Q: The target is a Paracoccaceae protein containing a regulator of ribonuclease activity B domain: MFGLFKKKTRANKNDAVRKALAGYGDDGTRPRHVIHFAYAKKGGQDAAAAEEIIRRYLAPDVLEPAEVGDGIRFEQNREVASAEFDAMTDGLERDLAEIGWEYDGWECAVETGEEE

The starting binder is a nanobody: QVQLQESGGGLVQPGGSLRLSCAASGFTFSDYYMSWVRQAPGEGREWVSTINKNGSQTYYADSVKGRFTIARDNVKNTLYLLMDSLKSDDTAVYYCARTEGLSVRGRYWGQGTQVTVSS

Co-folded model of the target and the binder:
Amino acid sequence: MFGLFKKKTRANKNDAVRKALAGYGDDGTRPRHVIHFAYAKKGGQDAAAAEEIIRRYLAPDVLEPAEVGDGIRFEQNREVASAEFDAMTDGLERDLAEIGWEYDGWECAVETGEEE
Amino acid sequence: QVQLQESGGGLVQPGGSLRLSCAASGFTFSDYYMSWVRQAPGEGREWVSTINKNGSQTYYADSVKGRFTIARDNVKNTLYLLMDSLKSDDTAVYYCARTEGLSVRGRYWGQGTQVTVSS
């Protein structure tokens, strides 16, 4: 119930990771390996339905069952600091929720560019 | 299969210190980043700290920088969080997590360990 306030948008969660990256010299604009997770809730549709939604938003380099739980791990190479990235994650979260799945979020390493 | 077991939590006064441990099994520990996240009562999970595979790079949330130190022992398959200068705002259940970088995910494998900072 209380998790639905406007301040807890997907973009705000994405900003938490981007702020952490920025603290280490990474503004999120360099393409990097991005790993996403989504999980079925009780009564959710099957993984094939979730995969169809995921493929509307990106062409994953990897899409496979998550190692733990009823979920999907999916991966892409891209920047994470863009309006397009936020629109994608908003769409994933919204559309997966309609079939009883939770978009759990994403992870990436810090990418500061080439060192001398 | 994958198992993460946190320990070392407890009740401390403000300004106190604790060392948390996370025993890992069921996977090749040195192949993964490891992270600490915490969850205060009635709140969502908050990322705390991340360490890369060999321990050469460490990352901290602004709220804990300078007070917390993440470390790992790849021989003992154990992750640590050394917490100094504890504040009441640090009261939470602390979870370790196997990750592949910095993460805002809400699902983690451990049962957590309670840290309570109270005068």

Where do they meet?

A: The binder's CDR2 loop and nearby framework rest against a target helix carrying Ala20 and Tyr24. Its CDR3 loop runs along the target strand from Asp104 to Cys108, near target Phe37 and Arg73. Numbering is sequential along each chain, with no antibody scheme. All structures and outcomes here come from computed predictions, not from binding measurements.

Q: What does R105M do in the first round?

A: Binder Arg105 lies against target Phe37 and forms salt bridges with target Asp104 and Glu107. The mutation is predicted to weaken binding, so the starting sequence remains the working design. Methionine touches only target Asp104, and binder Ser103 loses its hydrogen bond to Glu107. Binder Arg45 picks up a salt bridge to Asp104, apparently too little compensation.

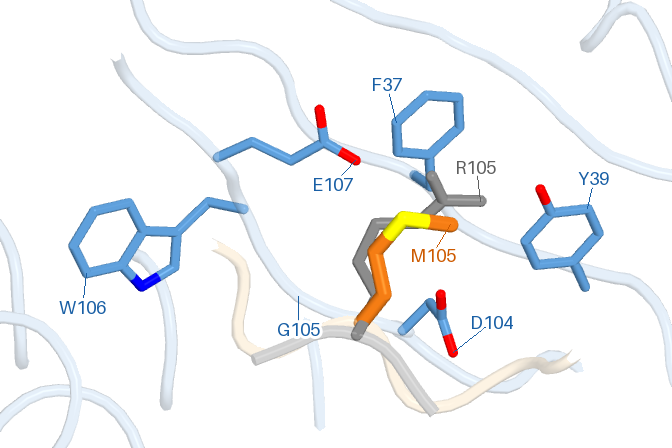
R105M, with the old side chain gray, the new one orange, and target residues including Phe37, Asp104 and Glu107 blue. Throughout, dashed lines are the polar contacts of just the one model drawn; the text goes by what most predictions agree on, which may be fewer bonds.

Q: What about E100H?

A: Binder Glu100 touches target Ile35, pairs with target Arg73 and makes a backbone hydrogen bond to target Glu107. Predicted binding is about the same, and glutamate stays. Histidine keeps all three partners, and its hydrogen bonds to Arg73 and Glu107 may offset the lost salt bridge.

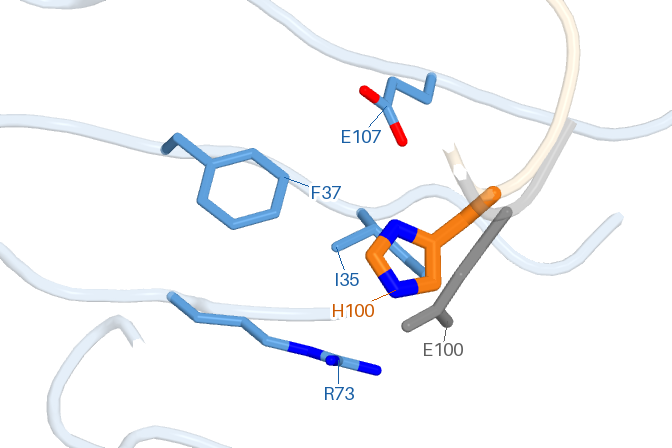
E100H beside target Ile35, Arg73 and Glu107.

Q: And T58R, L102V and S103G together?

A: Binder Thr58 grazes target Tyr24. Binder Leu102 touches target Ala20 and Val110 and pairs backbones with target Cys108, while binder Ser103 hydrogen-bonds to target Glu107. The trio is predicted to strengthen binding and enters the working design.

The binder shifts: Arg58 makes a backbone hydrogen bond to Tyr24 as binder Tyr60 loses one, Val102 meets target Leu21 while holding Cys108, and Gly103 makes little contact. Binder Trp47, Gln57 and Tyr59 gain helix contacts. Smaller CDR3 side chains may allow this reseating, but no single mutation can be credited.

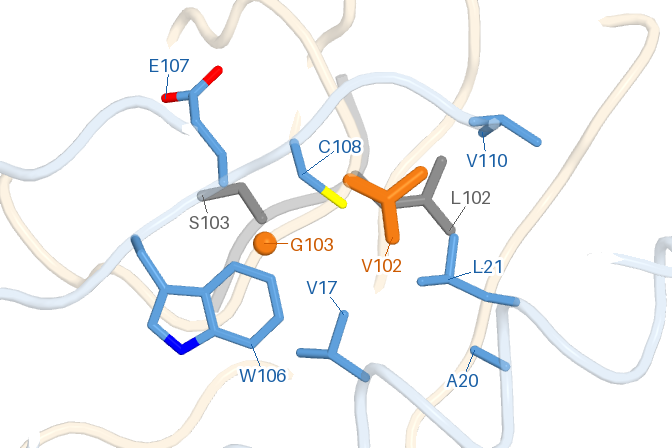
L102V and S103G near target Leu21, Glu107 and Cys108.

Q: How do R58Q, V102Y and R105L fare?

A: Binder Arg58 and Val102 hold those new contacts, and binder Arg105 lies against target Phe37, Gly105 and Trp106 while pairing with target Glu107. This set is predicted to weaken binding greatly and is dropped. The binder cannot be placed reliably, so its new contacts are unknown. Tyrosine may be too bulky at 102.

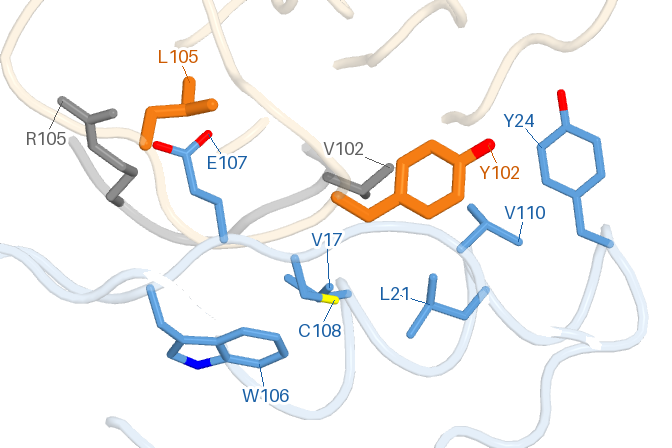
R105L and V102Y with target Leu21, Trp106 and Glu107.

Q: What happens with V104A?

A: Binder Val104 touches target Lys13, Val17 and Trp106, pairing backbones with Trp106. Alanine is predicted to strengthen binding and is carried forward. It only brushes target Asp104 and Trp106, so the contacts do not explain the gain.

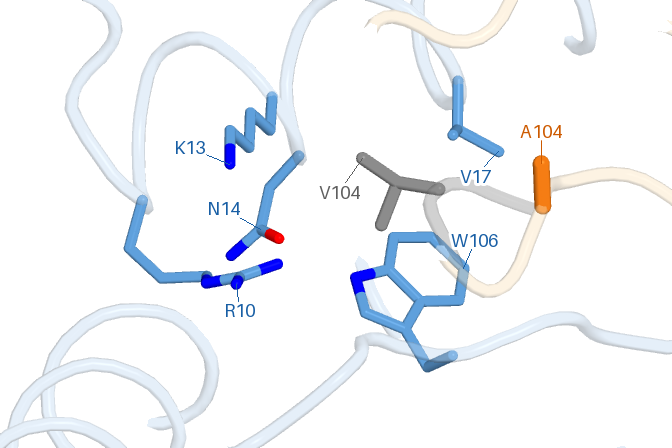
V104A beside target Lys13, Val17 and Trp106.

Q: And R107H?

A: Binder Arg107 rests on target Tyr39 and has a backbone hydrogen bond to target Asp104. Predicted binding hardly changes, so arginine remains. Histidine preserves both contacts and adds target Val68, suggesting that a full positive charge is dispensable here.

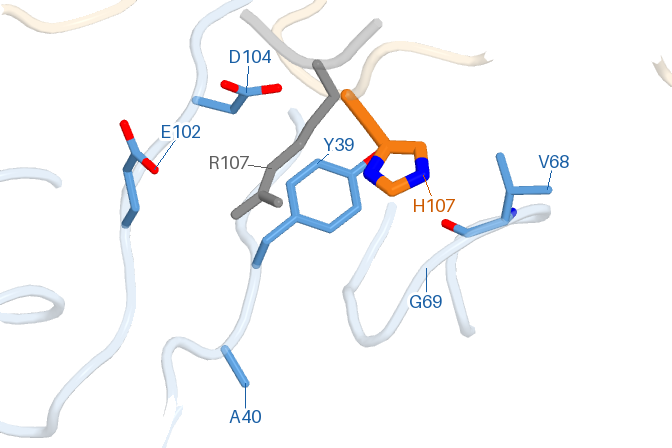
R107H near target Tyr39, Val68 and Asp104.

Q: What does R98F do?

A: Binder Arg98 forms a salt bridge with target Glu67. Phenylalanine is predicted to weaken binding and is not kept. The ring scarcely reaches Glu67, and losing the charge pair is the likely cost.

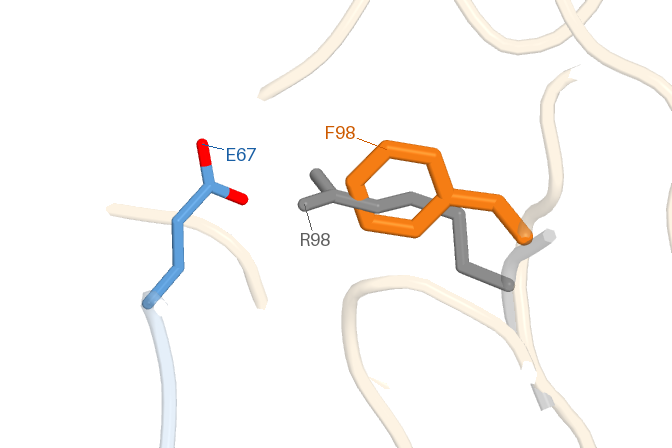
R98F with target Glu67.

Q: What of a round combining Q57L, V102Y and R105L?

A: Binder Gln57 touches target Tyr24, Val102 meets target Leu21 and Cys108, and Arg105 meets target Phe37 and Glu107. Together these mutations are predicted to weaken binding severely, and the working design stands. No dependable arrangement emerges. V102Y and R105L have now shared this result twice, which casts suspicion on them without separating their effects.

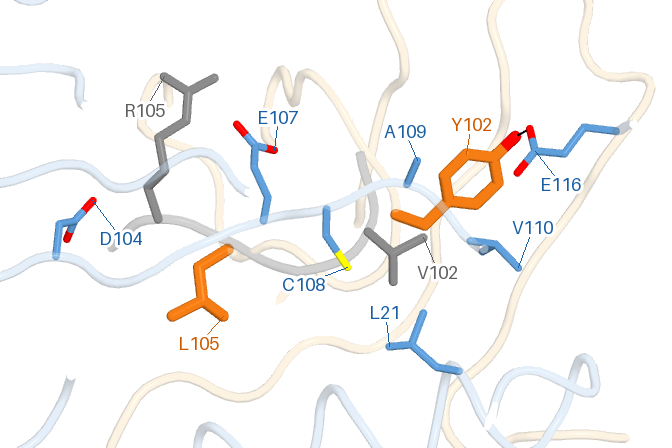
V102Y and R105L with target Leu21, Asp104 and Glu107.

Q: How about Y59V?

A: Binder Tyr59 lies across target Ala20, Leu21 and Tyr24. Valine is predicted to weaken binding sharply, so tyrosine stays. Valine keeps Ala20 and Tyr24 but misses Leu21, and binder Trp47 loses target Ala16. A short, branched side chain probably covers too little of the helix.

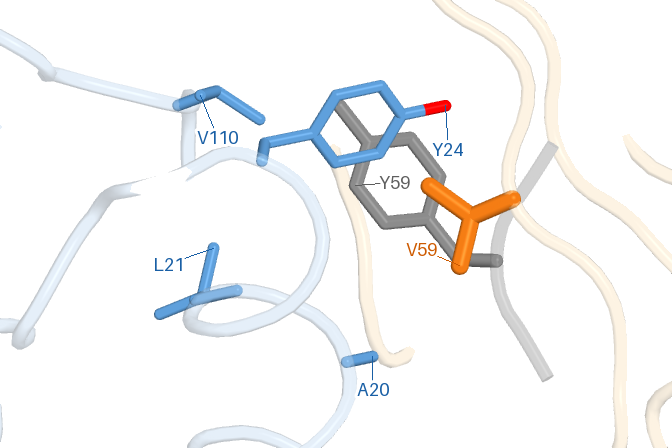
Y59V against target Ala20, Leu21 and Tyr24.

Q: And Y59L with E100Y?

A: Binder Tyr59 covers that helix patch, while binder Glu100 engages target Ile35, Arg73 and Glu107. The pair is predicted to weaken binding and is set aside. Leu59 keeps the helix contacts and adds target Val110, and Tyr100 adds target Phe37. However, the salt bridge to Arg73 goes, as does one between binder Arg45 and target Asp104. Lost charge pairing or the lost ring at 59 could outweigh the extra packing.

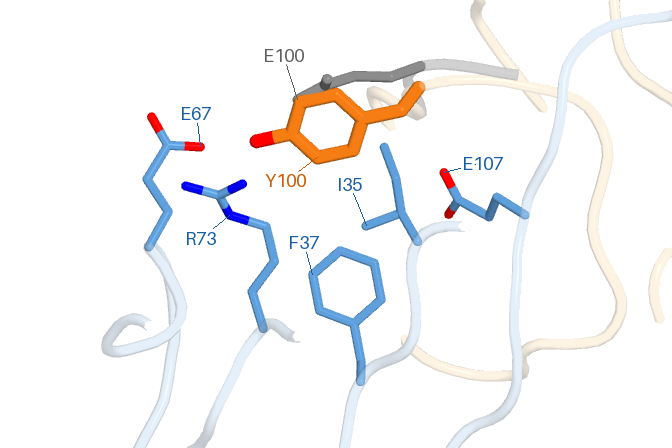
E100Y beside target Ile35, Phe37 and Arg73.

Q: What comes of Q57F, V102W and R105F?

A: Binder Gln57 still touches target Tyr24, Val102 target Leu21 and Cys108, and Arg105 target Phe37 and Glu107. The aromatic set is predicted to weaken binding greatly and is discarded. Its placement is too uncertain to assign contacts, though crowding along the target strand is plausible.

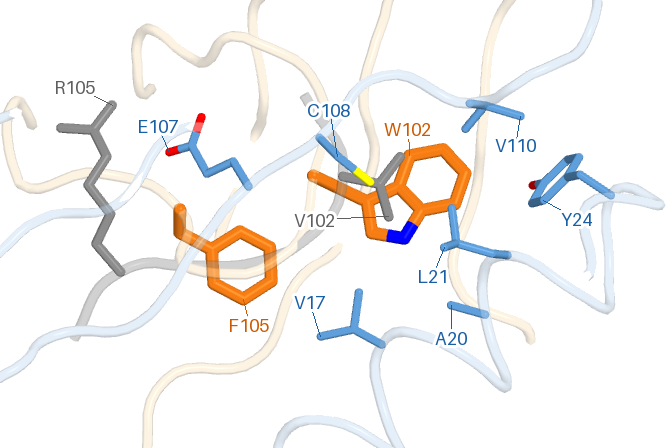
V102W and R105F with target Leu21, Glu107 and Cys108.

Q: What about R107K?

A: Binder Arg107 contacts target Tyr39 and Asp104. Lysine leaves predicted binding essentially level and is not adopted. It merely skims target Val68, so those arginine contacts seem to contribute little in this design.

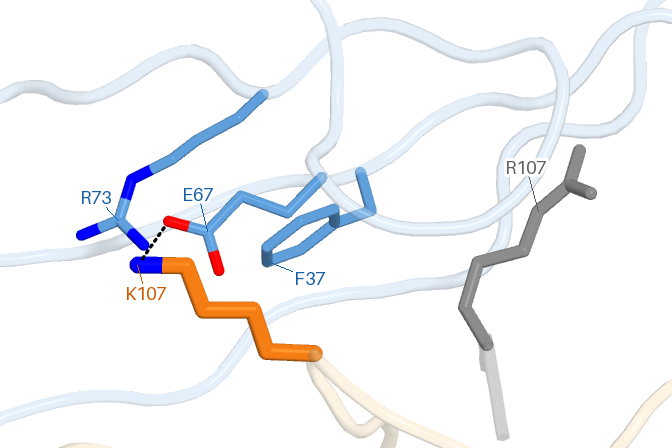
R107K, with the old binder laid onto the new pose, near target Phe37, Glu67 and Arg73.

Q: And E100D with G106R?

A: Binder Glu100 pairs with target Arg73 and contacts target Ile35 and Glu107, and binder Gly106 makes a backbone hydrogen bond to target Asp104. The combination is predicted to weaken binding drastically, and neither mutation is kept. There is no trustworthy pose. Aspartate might fall short of Arg73, or arginine might disturb the loop where glycine sat.

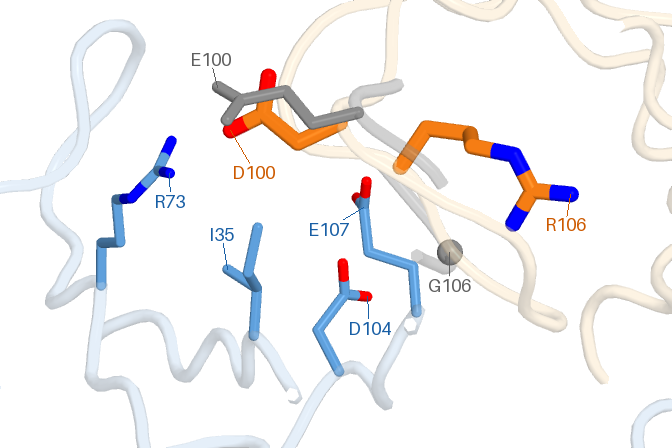
E100D and G106R, laid onto the earlier design's pose, with target Arg73, Asp104 and Glu107.

Q: What does G106L do alone?

A: Binder Gly106 offers just that backbone bond to target Asp104. Leucine is predicted to weaken binding, so glycine remains. The bond survives and leucine presses against Asp104, but binder Arg45 loses its salt bridge there. A greasy side chain may obstruct the carboxylate's polar partners.

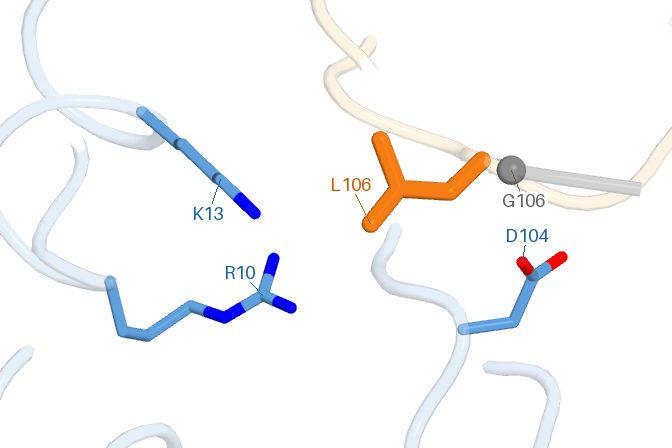
G106L near target Arg10, Lys13 and Asp104.

Q: How does R105K fare?

A: Binder Arg105 touches target Phe37 and pairs with target Glu107. The swap is predicted to weaken binding and is left out. Lysine keeps both interactions, and binder Arg107 gains a backbone hydrogen bond to target Tyr39. But the lysine's charge sits close to target Arg73, which may repel it.

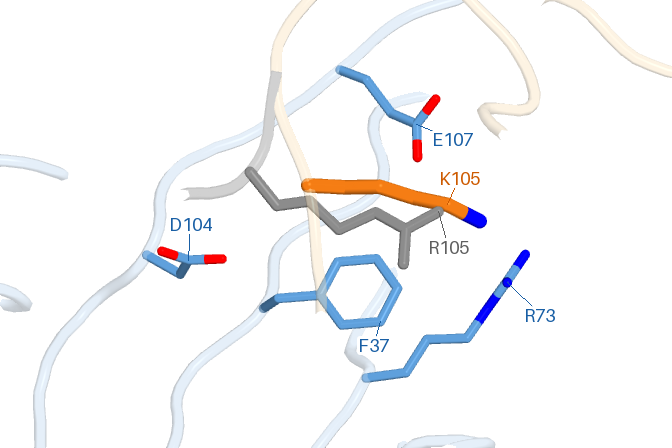
R105K among target Phe37, Arg73 and Glu107.

Q: And R105P?

A: The starting point is again binder Arg105, against target Phe37 and Glu107. Proline is predicted to strengthen binding greatly and joins the working design. It makes only glancing contact itself. Binder Gly106 loses its bond to target Asp104, while binder Arg107 gains a salt bridge there and a backbone hydrogen bond to target Tyr39.

Removing the charge is unlikely to be the whole reason, since methionine does that too. Proline restricts the backbone and may hold CDR3 in a shape that suits the target strand.

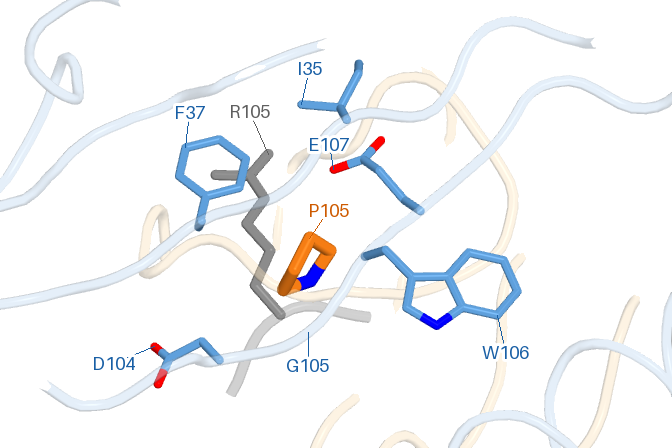
R105P beside target Phe37, Asp104 and Glu107.

Q: What happens with Q57E and T99S?

A: Binder Gln57 rests on target Tyr24, and binder Thr99 on target Glu107. This round is predicted to strengthen binding, and both mutations are kept. Glu57 still touches Tyr24, while Ser99 nearly loses Glu107. These contacts reveal neither the reason nor which mutation matters.

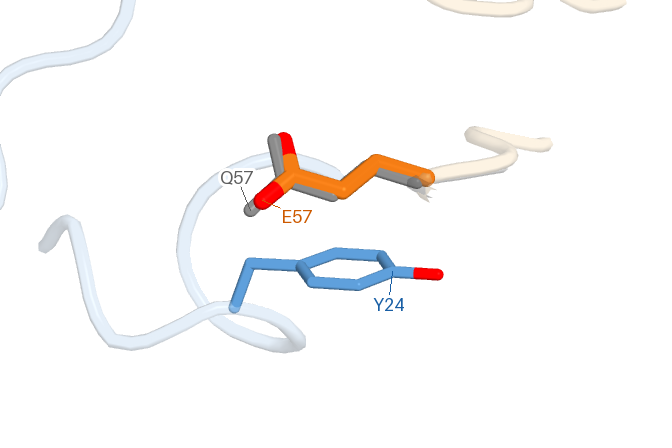
Q57E next to target Tyr24.

Q: What about Y59N?

A: Binder Tyr59 spans target Ala20, Leu21 and Tyr24. Asparagine is predicted to weaken binding by a wide margin, so tyrosine stays. Asn59 hydrogen-bonds to Tyr24, which binder Val102 now also touches, but it misses Leu21. Binder Trp47 loses target Val17, and binder Arg58 loses its bond to Tyr24. As with valine, reduced coverage of the helix is the likely cost.

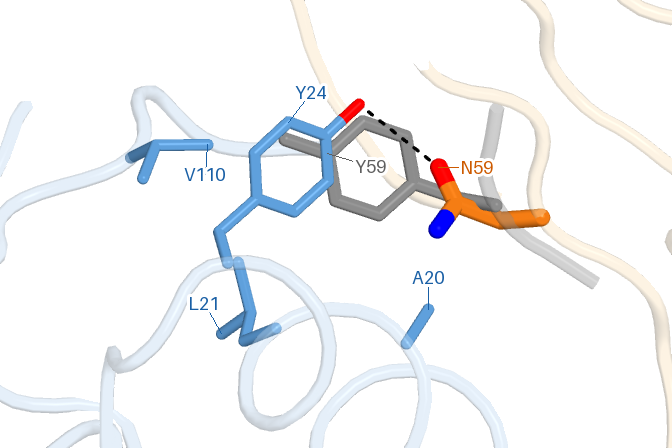
Y59N against target Ala20, Leu21 and Tyr24.

Q: And V102L, A104T and P105S?

A: Binder Val102 touches target Leu21, and binder Ala104 touches target Gly105. They pair backbones with target Cys108 and Trp106 respectively, while binder Pro105 skims target Phe37 and Glu107. The set is predicted to weaken binding greatly and is dropped.

The binder shifts. Leu102 adds packing and Ser105 hydrogen-bonds to Glu107, but Thr104 loses the backbone pairing, and binder Arg45, Trp47 and Glu57 lose helix contacts. Giving up proline's constraint may contribute, though the three effects cannot be separated.

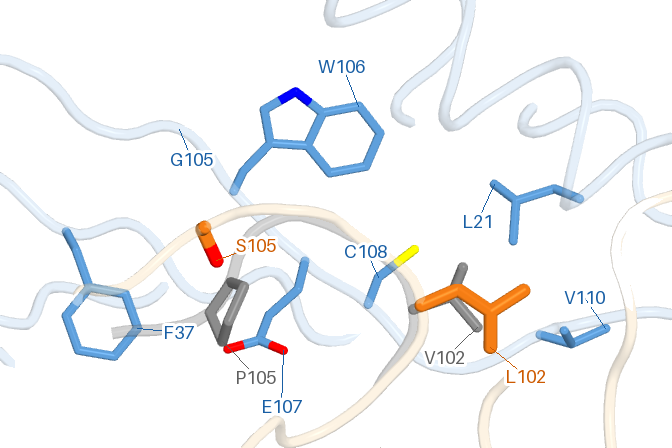
V102L and P105S with target Leu21, Phe37, Trp106 and Glu107.

Q: Which design is best overall?

A: The one carrying Q57E, T58R, T99S, L102V, S103G, V104A and R105P: QVQLQESGGGLVQPGGSLRLSCAASGFTFSDYYMSWVRQAPGEGREWVSTINKNGSERYYADSVKGRFTIARDNVKNTLYLLMDSLKSDDTAVYYCARSEGVGAPGRYWGQGTQVTVSS

Its interface is modelled with confidence, and it is predicted to bind far more strongly than the starting nanobody.

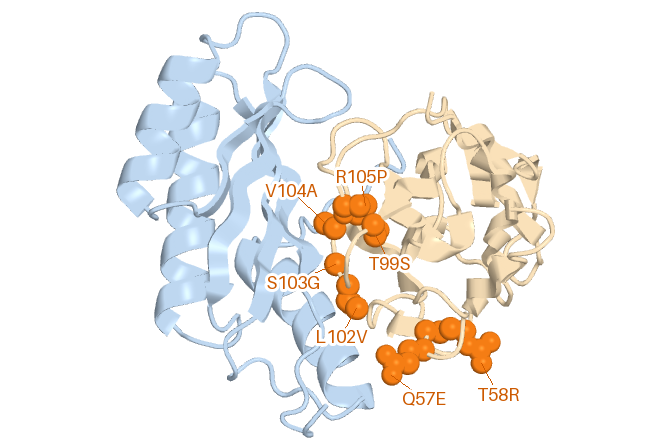
The final complex, with the target pale blue, the binder pale orange and side chains that differ from the start as orange spheres.

Q: What does this target want from a binder?

A: On the target helix, the predictions favor broad side chains: binder Tyr59 across Ala20, Leu21 and Tyr24, with binder Trp47 alongside. Along the target strand they favor a compact CDR3, with binder Val102 and Ala104 pairing backbones with target Cys108 and Trp106, followed by proline at 105 and glycine at 106. Binder Arg98 supplies a favored positive charge opposite target Glu67. Facing target Arg73, binder position 100 accepts glutamate or histidine. Binder position 107 tolerates histidine or lysine, at least before Pro105 is present.

The predictions disfavor short side chains at binder position 59, phenylalanine at 98, methionine or lysine at 105, leucine at 106, and an aromatic at 102 combined with a large hydrophobic residue at 105. Extra contacts alone are a poor guide: the models appear to reward covering the helix while keeping CDR3 shaped to fit the strand.